# Design review: a nanobody against a RelE/ParE family toxin

The starting design was a 114-residue nanobody (VHH) that lay across the strands of its target, a type II toxin-antitoxin system RelE/ParE family toxin from Bacillota, and reached the neighbouring helices.

Target sequence: MKFQIELTERADRDLRNIFLYIALDLGSSKNAEKQVNRLWTAIHSLNELPERYRRYEKEPWYSRGIRIFPIDNYVALYIPYTEEQIVRIVMIMYSGRDISEQLNMV

Starting nanobody: QVQLVESGGGLVQAEGSLRLSCLVSGDTFSTALLGWYRQAPGKQREFVARINHRGSINYADSVRGRFTISKDNSKKTLYLQMGSLQPEDTAVYYCRLFDLGDYWGQGTQVTVSS

All structures and binding outcomes here were computed, and none was measured. Numbering runs sequentially along each chain rather than following an antibody scheme.

In CDR1, Thr31 rested against target Glu9, and Leu33 against target Glu6 and Arg88. CDR2 was largely polar: Arg50 and Asn58 hydrogen-bonded to target Gln4, Asn52 to target Glu6, and His53 to target Asp12, which also formed a salt bridge with binder Arg54. Framework Tyr37 and CDR3 Arg96 met target Glu84. Further along CDR3, Phe98 lay against target Tyr81 and Ile86, and Leu100 against target Trp61, Val90 and Val106. Each variant was made from the best design so far, called the parent sequence.

## 1. His53→Trp

With His53→Trp, the binder's predicted hold on the target tightened. The CDR2 histidine had touched target Thr8 and Glu9 and hydrogen-bonded to Asp12. Tryptophan lay against all of these and hydrogen-bonded to the backbone of target Leu7 instead, so its larger ring probably covered the patch better while still offering a donor.

Elsewhere, binder Tyr37 gained a hydrogen bond to target Glu84, and binder Asp99 a backbone hydrogen bond to target Arg88. Binder Phe98 traded packing against target Ile86 for Arg88. The mutation was carried forward.

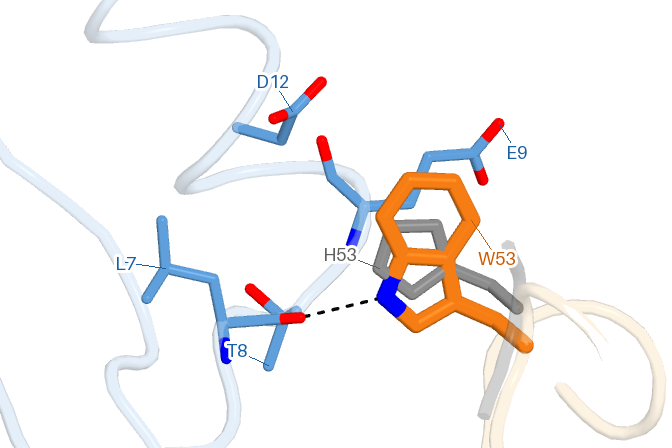
His53→Trp beside target Leu7, Thr8, Glu9 and Asp12, with the old side chain gray, the new one orange and target residues blue. Each close-up shows one of several predicted models, with close polar atoms joined by dashes; some don't hold up in repeat predictions, and the text doesn't count them.

## 2. Leu33→Asp

With Leu33→Asp in place, the target was predicted to be engaged worse than by the parent sequence. In CDR1, leucine's packing against target Arg88 became a salt bridge, but the new carboxylate also sat near target Glu6. That glutamate lost its hydrogen bond from binder Asn52 and paired with binder Arg50. Charge repulsion and lost packing probably outweighed the new salt bridges, and leucine stayed.

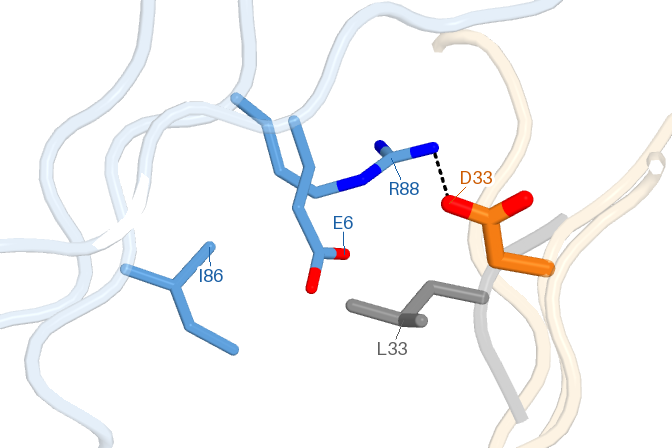
Leu33→Asp with target Glu6, Ile86 and Arg88.

## 3. Leu33→Trp

With Leu33→Trp, predicted binding weakened sharply. The nanobody could no longer be placed reliably on the target, leaving no new contacts to interpret. The indole may have been too bulky for the space leucine occupied beside target Arg88.

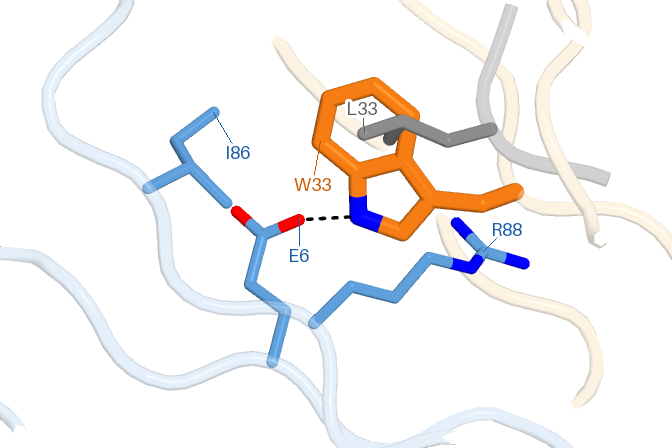
Leu33→Trp near target Glu6, Ile86 and Arg88.

## 4. Phe98→Ile + Asp99→Gly

The Phe98→Ile + Asp99→Gly variant was predicted to bind far more loosely than the parent sequence. In the parent's CDR3, Phe98 had touched target Tyr81, Glu84 and Arg88, and Asp99 had made the backbone hydrogen bond to that arginine. No dependable binding mode remained. Losing the flat ring or loosening the loop with glycine could each have contributed.

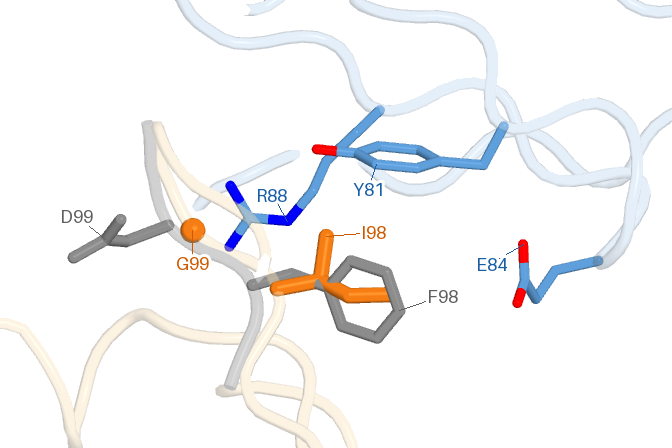
Phe98→Ile + Asp99→Gly with target Tyr81, Glu84 and Arg88.

## 5. Thr31→Asp + Leu33→Tyr

With Thr31→Asp + Leu33→Tyr, the modelled hold on the target loosened greatly, and the binder's position became uncertain. Aspartate put a negative charge where threonine had touched target Glu9, while tyrosine put a large ring where leucine had met target Arg88. Repulsion and crowding were both plausible, but this CDR1 pair could not separate them.

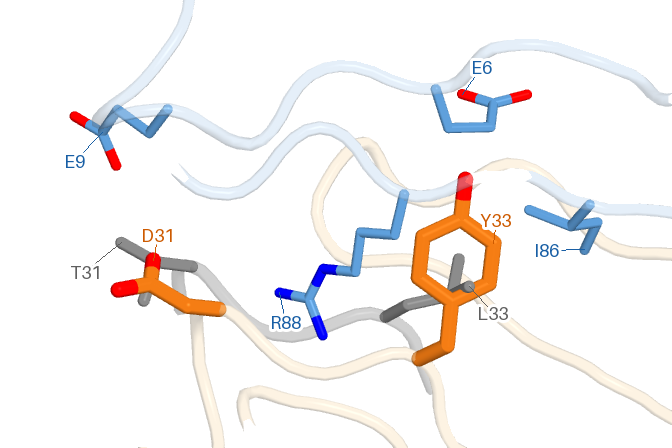
Thr31→Asp + Leu33→Tyr beside target Glu6, Glu9, Ile86 and Arg88.

## 6. Trp53→Ser

With Trp53→Ser in place, computed engagement of the target was far worse than with the parent sequence. No trustworthy complex emerged. Serine was probably too short to cover target Thr8 and Glu9, as both histidine and tryptophan had, or to reach the backbone of target Leu7.

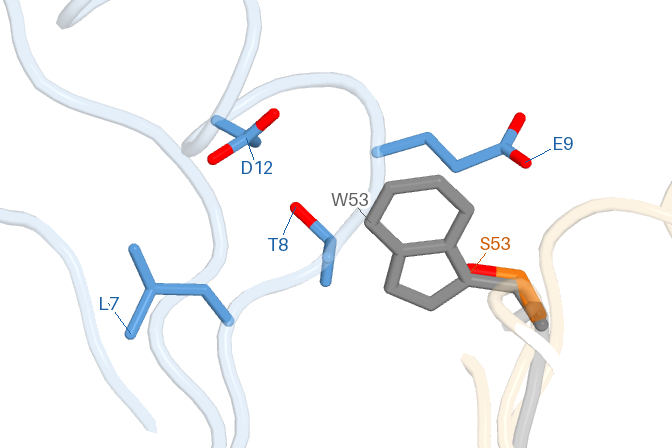
Trp53→Ser with target Leu7, Thr8, Glu9 and Asp12.

## 7. Phe98→Arg

With Phe98→Arg, predicted binding improved. Arginine kept phenylalanine's contact with target Tyr81, gave up that with target Arg88, and turned simple packing against target Glu84 into a salt bridge. A long side chain with a positive tip appeared to suit a site where an aromatic ring lay near an acid. The mutation joined Trp53 in the parent sequence.

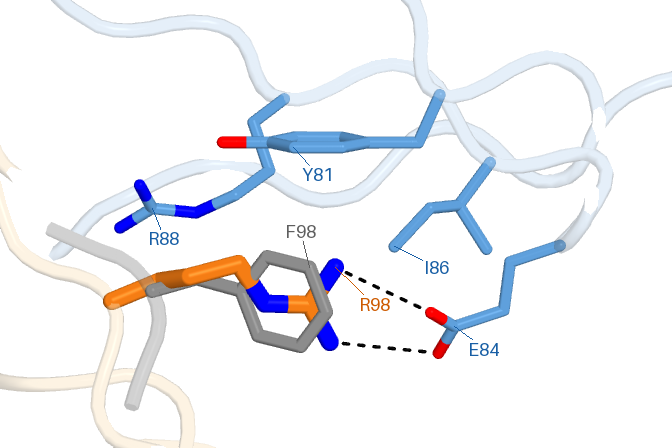
Phe98→Arg among target Tyr81, Glu84, Ile86 and Arg88.

## 8. Thr31→Ser + Gly101→Ala

Carrying Thr31→Ser + Gly101→Ala, the nanobody was expected to bind more tightly than the parent sequence. In CDR1, serine only grazed target Glu9, against which threonine had packed. In CDR3, alanine brushed target Arg64 as lightly as glycine had. These contacts did not explain the gain, and neither mutation could be credited alone. Both were carried forward.

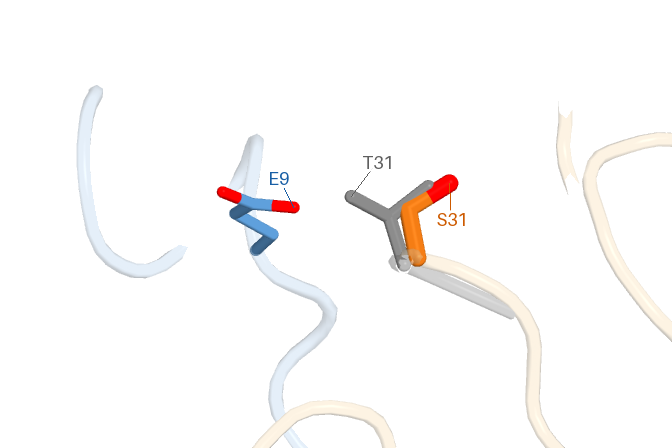
Thr31→Ser beside target Glu9.

## 9. Arg98→Gln + Ala101→Trp

With Arg98→Gln + Ala101→Trp, the binder's predicted hold loosened markedly. Glutamine still touched target Tyr81 and made a backbone hydrogen bond to target Arg88, but the salt bridge to target Glu84 was gone. Binder Phe47 and Arg50, which in the parent packed against and salt-bridged that glutamate respectively, also let go, and binder Asp99 lost its backbone bond.

Tryptophan spread over target Pro60, Trp61 and Arg64, and binder Leu100 gained a backbone hydrogen bond to that arginine. The added surface apparently did not make up for the losses around target Glu84.

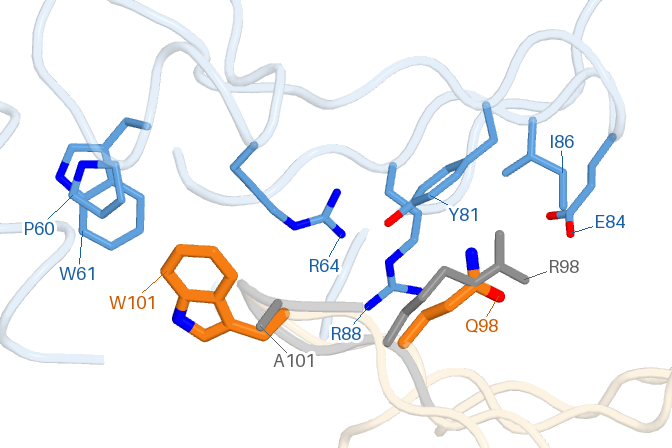
Arg98→Gln + Ala101→Trp with target Pro60, Trp61, Arg64, Tyr81, Glu84 and Arg88.

## 10. Ser31→Pro + Arg98→His

With Ser31→Pro + Arg98→His in place, the target was predicted to be engaged far worse than by the parent sequence. Proline only skimmed target Glu9 and Arg88. Histidine lay against target Tyr81, Ile86 and Arg88, with a backbone bond to the last, but offered target Glu84 a hydrogen bond in place of a salt bridge.

Binder Leu33 reached target Glu6 and binder Asp102 reached target Tyr81, while binder Phe47, Arg50 and Asp99 lost the same contacts as in variant 9. Mostly neutral histidine may have been a poor substitute for arginine, though proline could also have strained CDR1.

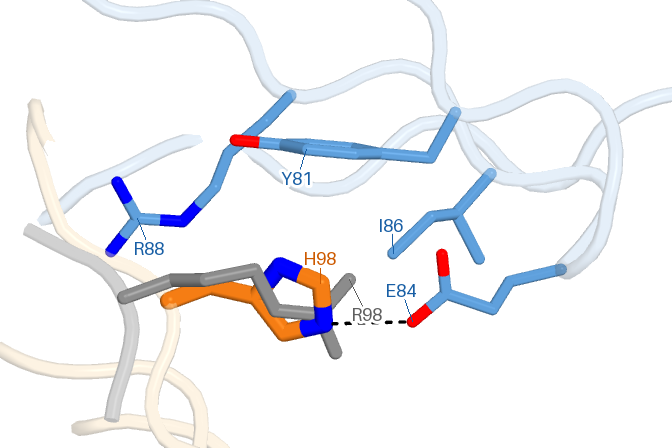
Arg98→His among target Tyr81, Glu84, Ile86 and Arg88.

## 11. Leu33→Val

With Leu33→Val, computed binding weakened severely, and the nanobody had no reliable placement. Valine is hydrophobic too, but shorter and branched nearer the backbone, so it may have failed to reach target Arg88. Aspartate, which branches where leucine does, had preserved a binding mode, suggesting that shape mattered here.

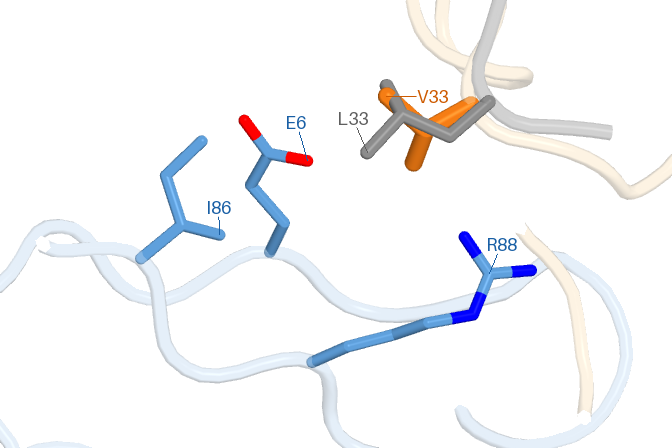
Leu33→Val near target Glu6, Ile86 and Arg88.

## 12. Arg98→Met

The Arg98→Met variant was predicted to bind much more loosely than the parent sequence. Methionine retained the contact with target Tyr81 and made a backbone hydrogen bond to target Arg88, but could not pair with target Glu84. Binder Phe47 and Arg50 again left that acid, and binder Asn58 lost target Gln4, although binder Ala101 settled against target Arg64. This single mutation suggested that length without charge could not replace arginine.

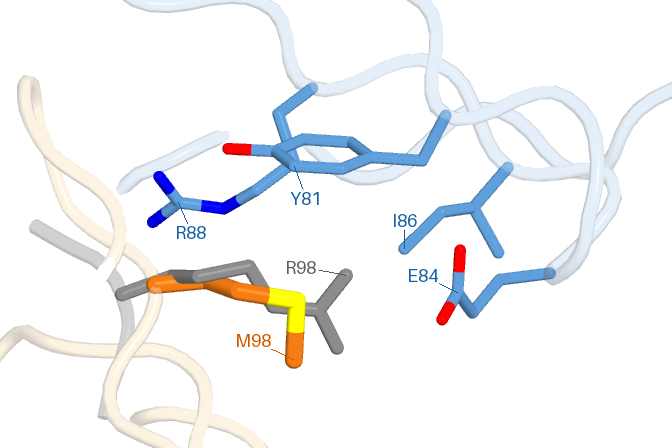
Arg98→Met with target Tyr81, Glu84, Ile86 and Arg88.

## 13. Arg98→Pro

With Arg98→Pro, the modelled hold on the target loosened drastically. The complex was too uncertain for its contacts to be read. Proline lacked the reach and charge that arginine had brought to target Tyr81 and Glu84, and its ring may also have distorted the CDR3 backbone.

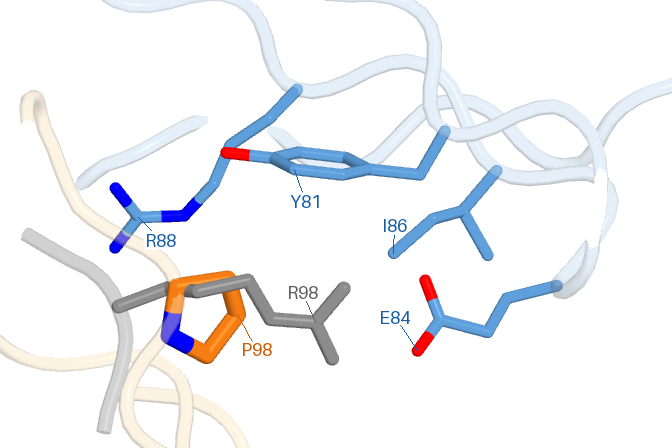
Arg98→Pro beside target Tyr81, Glu84, Ile86 and Arg88.

## 14. Leu100→Met

With Leu100→Met in place, predicted engagement fell far below that of the parent sequence. The CDR3 leucine had nestled among target Trp61, Val90, Leu103 and Val106, whereas the variant found no convincing fit. This hydrophobic patch seemed to prefer a compact, branched side chain to a longer, more flexible one.

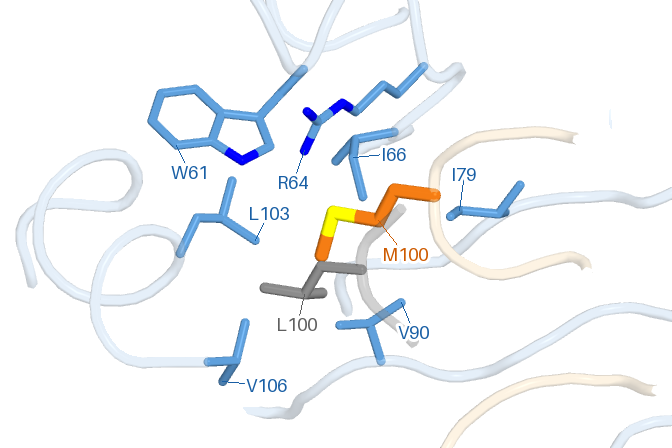
Leu100→Met among target residues including Trp61, Val90, Leu103 and Val106.

## 15. Arg96→Gln

With Arg96→Gln, predicted binding weakened greatly. The CDR3 arginine had formed a salt bridge with target Glu84, but glutamine made no consistent contact. Binder Arg50 lost that glutamate and touched target Ile86, binder Phe47 lost it too, and binder Arg98 gained contact with target Arg88. As with position 98, removing a charge appeared to unsettle the surrounding cluster.

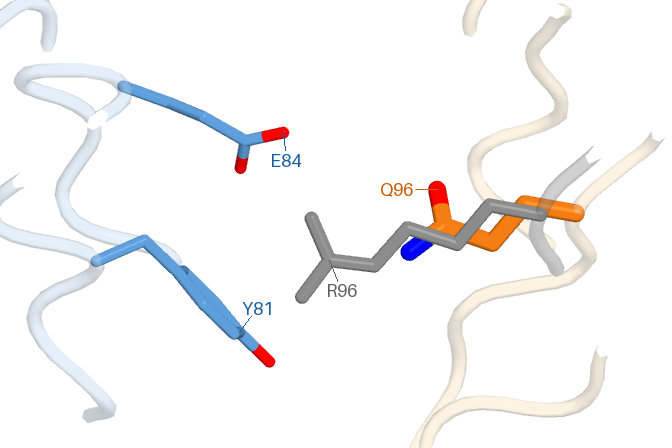
Arg96→Gln near target Tyr81 and Glu84.

## 16. Trp53→Lys + Ala101→Trp

Carrying Trp53→Lys + Ala101→Trp, the nanobody was expected to bind far more loosely than the parent sequence. Its position on the target was unresolved. Lysine might have complemented target Glu9 and Asp12, but it removed the ring that had covered them. Tryptophan at binder position 101 had also appeared in variant 9, so either mutation could have been responsible.

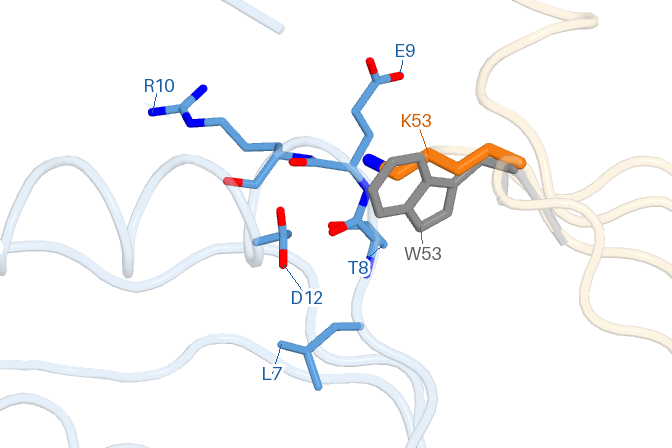
Trp53→Lys, with the variant laid onto the earlier design's pose, beside target Leu7, Thr8, Glu9, Arg10 and Asp12.

## 17. Arg98→Gln + Leu100→Tyr

With Arg98→Gln + Leu100→Tyr, the computed hold loosened sharply, and no credible arrangement remained. Glutamine removed a charge that had faced target Glu84, while tyrosine put a larger, more polar group where leucine had met target Val90 and Leu103. Both positions had been sensitive to single mutations, so both may have contributed.

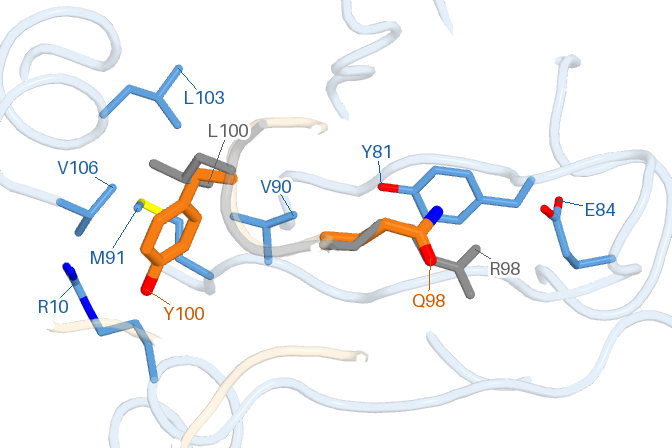
Arg98→Gln + Leu100→Tyr with target residues including Tyr81, Glu84, Val90, Leu103 and Val106.

## 18. Arg50→Ile + Arg96→Glu

With Arg50→Ile + Arg96→Glu in place, the target was predicted to be engaged much worse than by the parent sequence. The binder could not be positioned with confidence. Both arginines had paired with target Glu84, and Arg50 in CDR2 had also hydrogen-bonded to target Gln4. Removing one charge and reversing the other probably made this surface inhospitable to the glutamate.

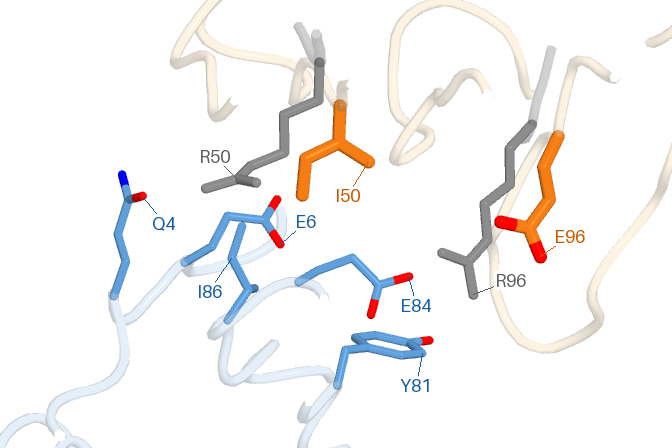
Arg50→Ile + Arg96→Glu beside target Gln4, Glu6, Tyr81, Glu84 and Ile86.

## 19. Leu33→Arg + Arg98→Asn

With Leu33→Arg + Arg98→Asn, modelled binding weakened steeply, leaving no dependable complex. Arginine at binder position 33 may have repelled target Arg88, against which leucine had rested, and short, neutral asparagine could not sustain the salt bridge to target Glu84. Their separate effects were unknown, and the parent sequence was retained.

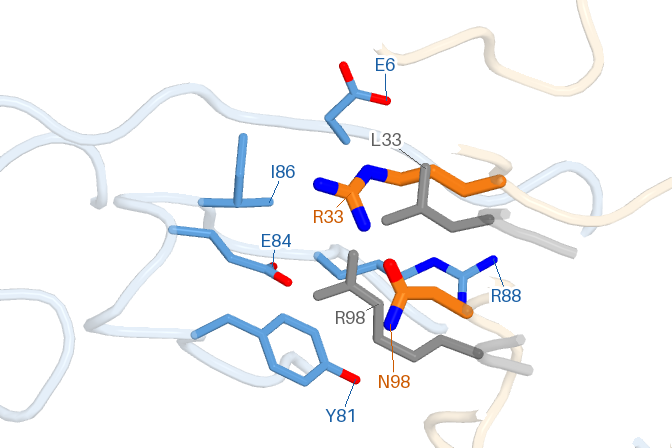
Leu33→Arg + Arg98→Asn with target Glu6, Tyr81, Glu84, Ile86 and Arg88.

## The resulting design

The best design was variant 8, which differed from the start by Thr31→Ser + His53→Trp + Phe98→Arg + Gly101→Ala. It was predicted to bind far better than the starting nanobody, with a confidently modelled interface.

Final sequence: QVQLVESGGGLVQAEGSLRLSCLVSGDTFSSALLGWYRQAPGKQREFVARINWRGSINYADSVRGRFTISKDNSKKTLYLQMGSLQPEDTAVYYCRLRDLADYWGQGTQVTVSS

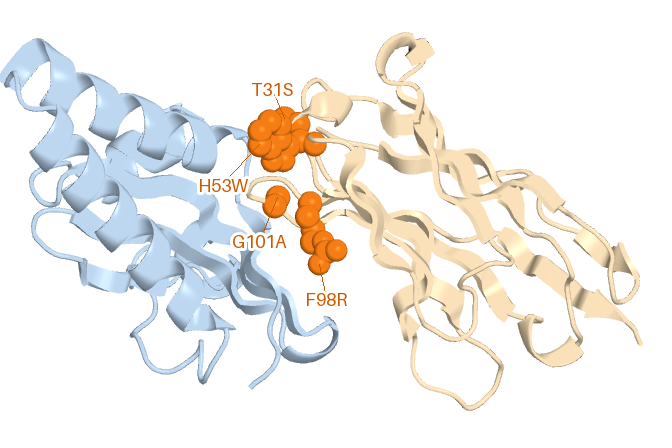
The whole final complex, with the target pale blue, the binder pale orange and the side chains that differ from the start as orange spheres.

## What the target wants from a binder

The predictions favored positive charge around target Glu84, supplied by binder Arg50, Arg96 and Arg98 and supported by framework Tyr37 and Phe47. They also favored tryptophan at binder position 53, covering target Thr8, Glu9 and Asp12 and bonding to the Leu7 backbone. Leucine was preferred at binder position 33, against target Arg88, and at position 100, in the hydrophobic patch around target Trp61 and Val90. Hydrogen bonds from binder Asn52 and Asn58 to target Glu6 and Gln4 accompanied these anchors, though neither asparagine was varied. Serine at binder position 31 and alanine at 101 were favored as a pair, for reasons the contacts did not reveal.

The predictions argued against neutralizing the arginine cluster, placing an acid beside target Glu6, removing the ring at binder position 53, or replacing either leucine, even conservatively. Extra contacts elsewhere never rescued predicted binding once salt bridges to target Glu84 had been lost.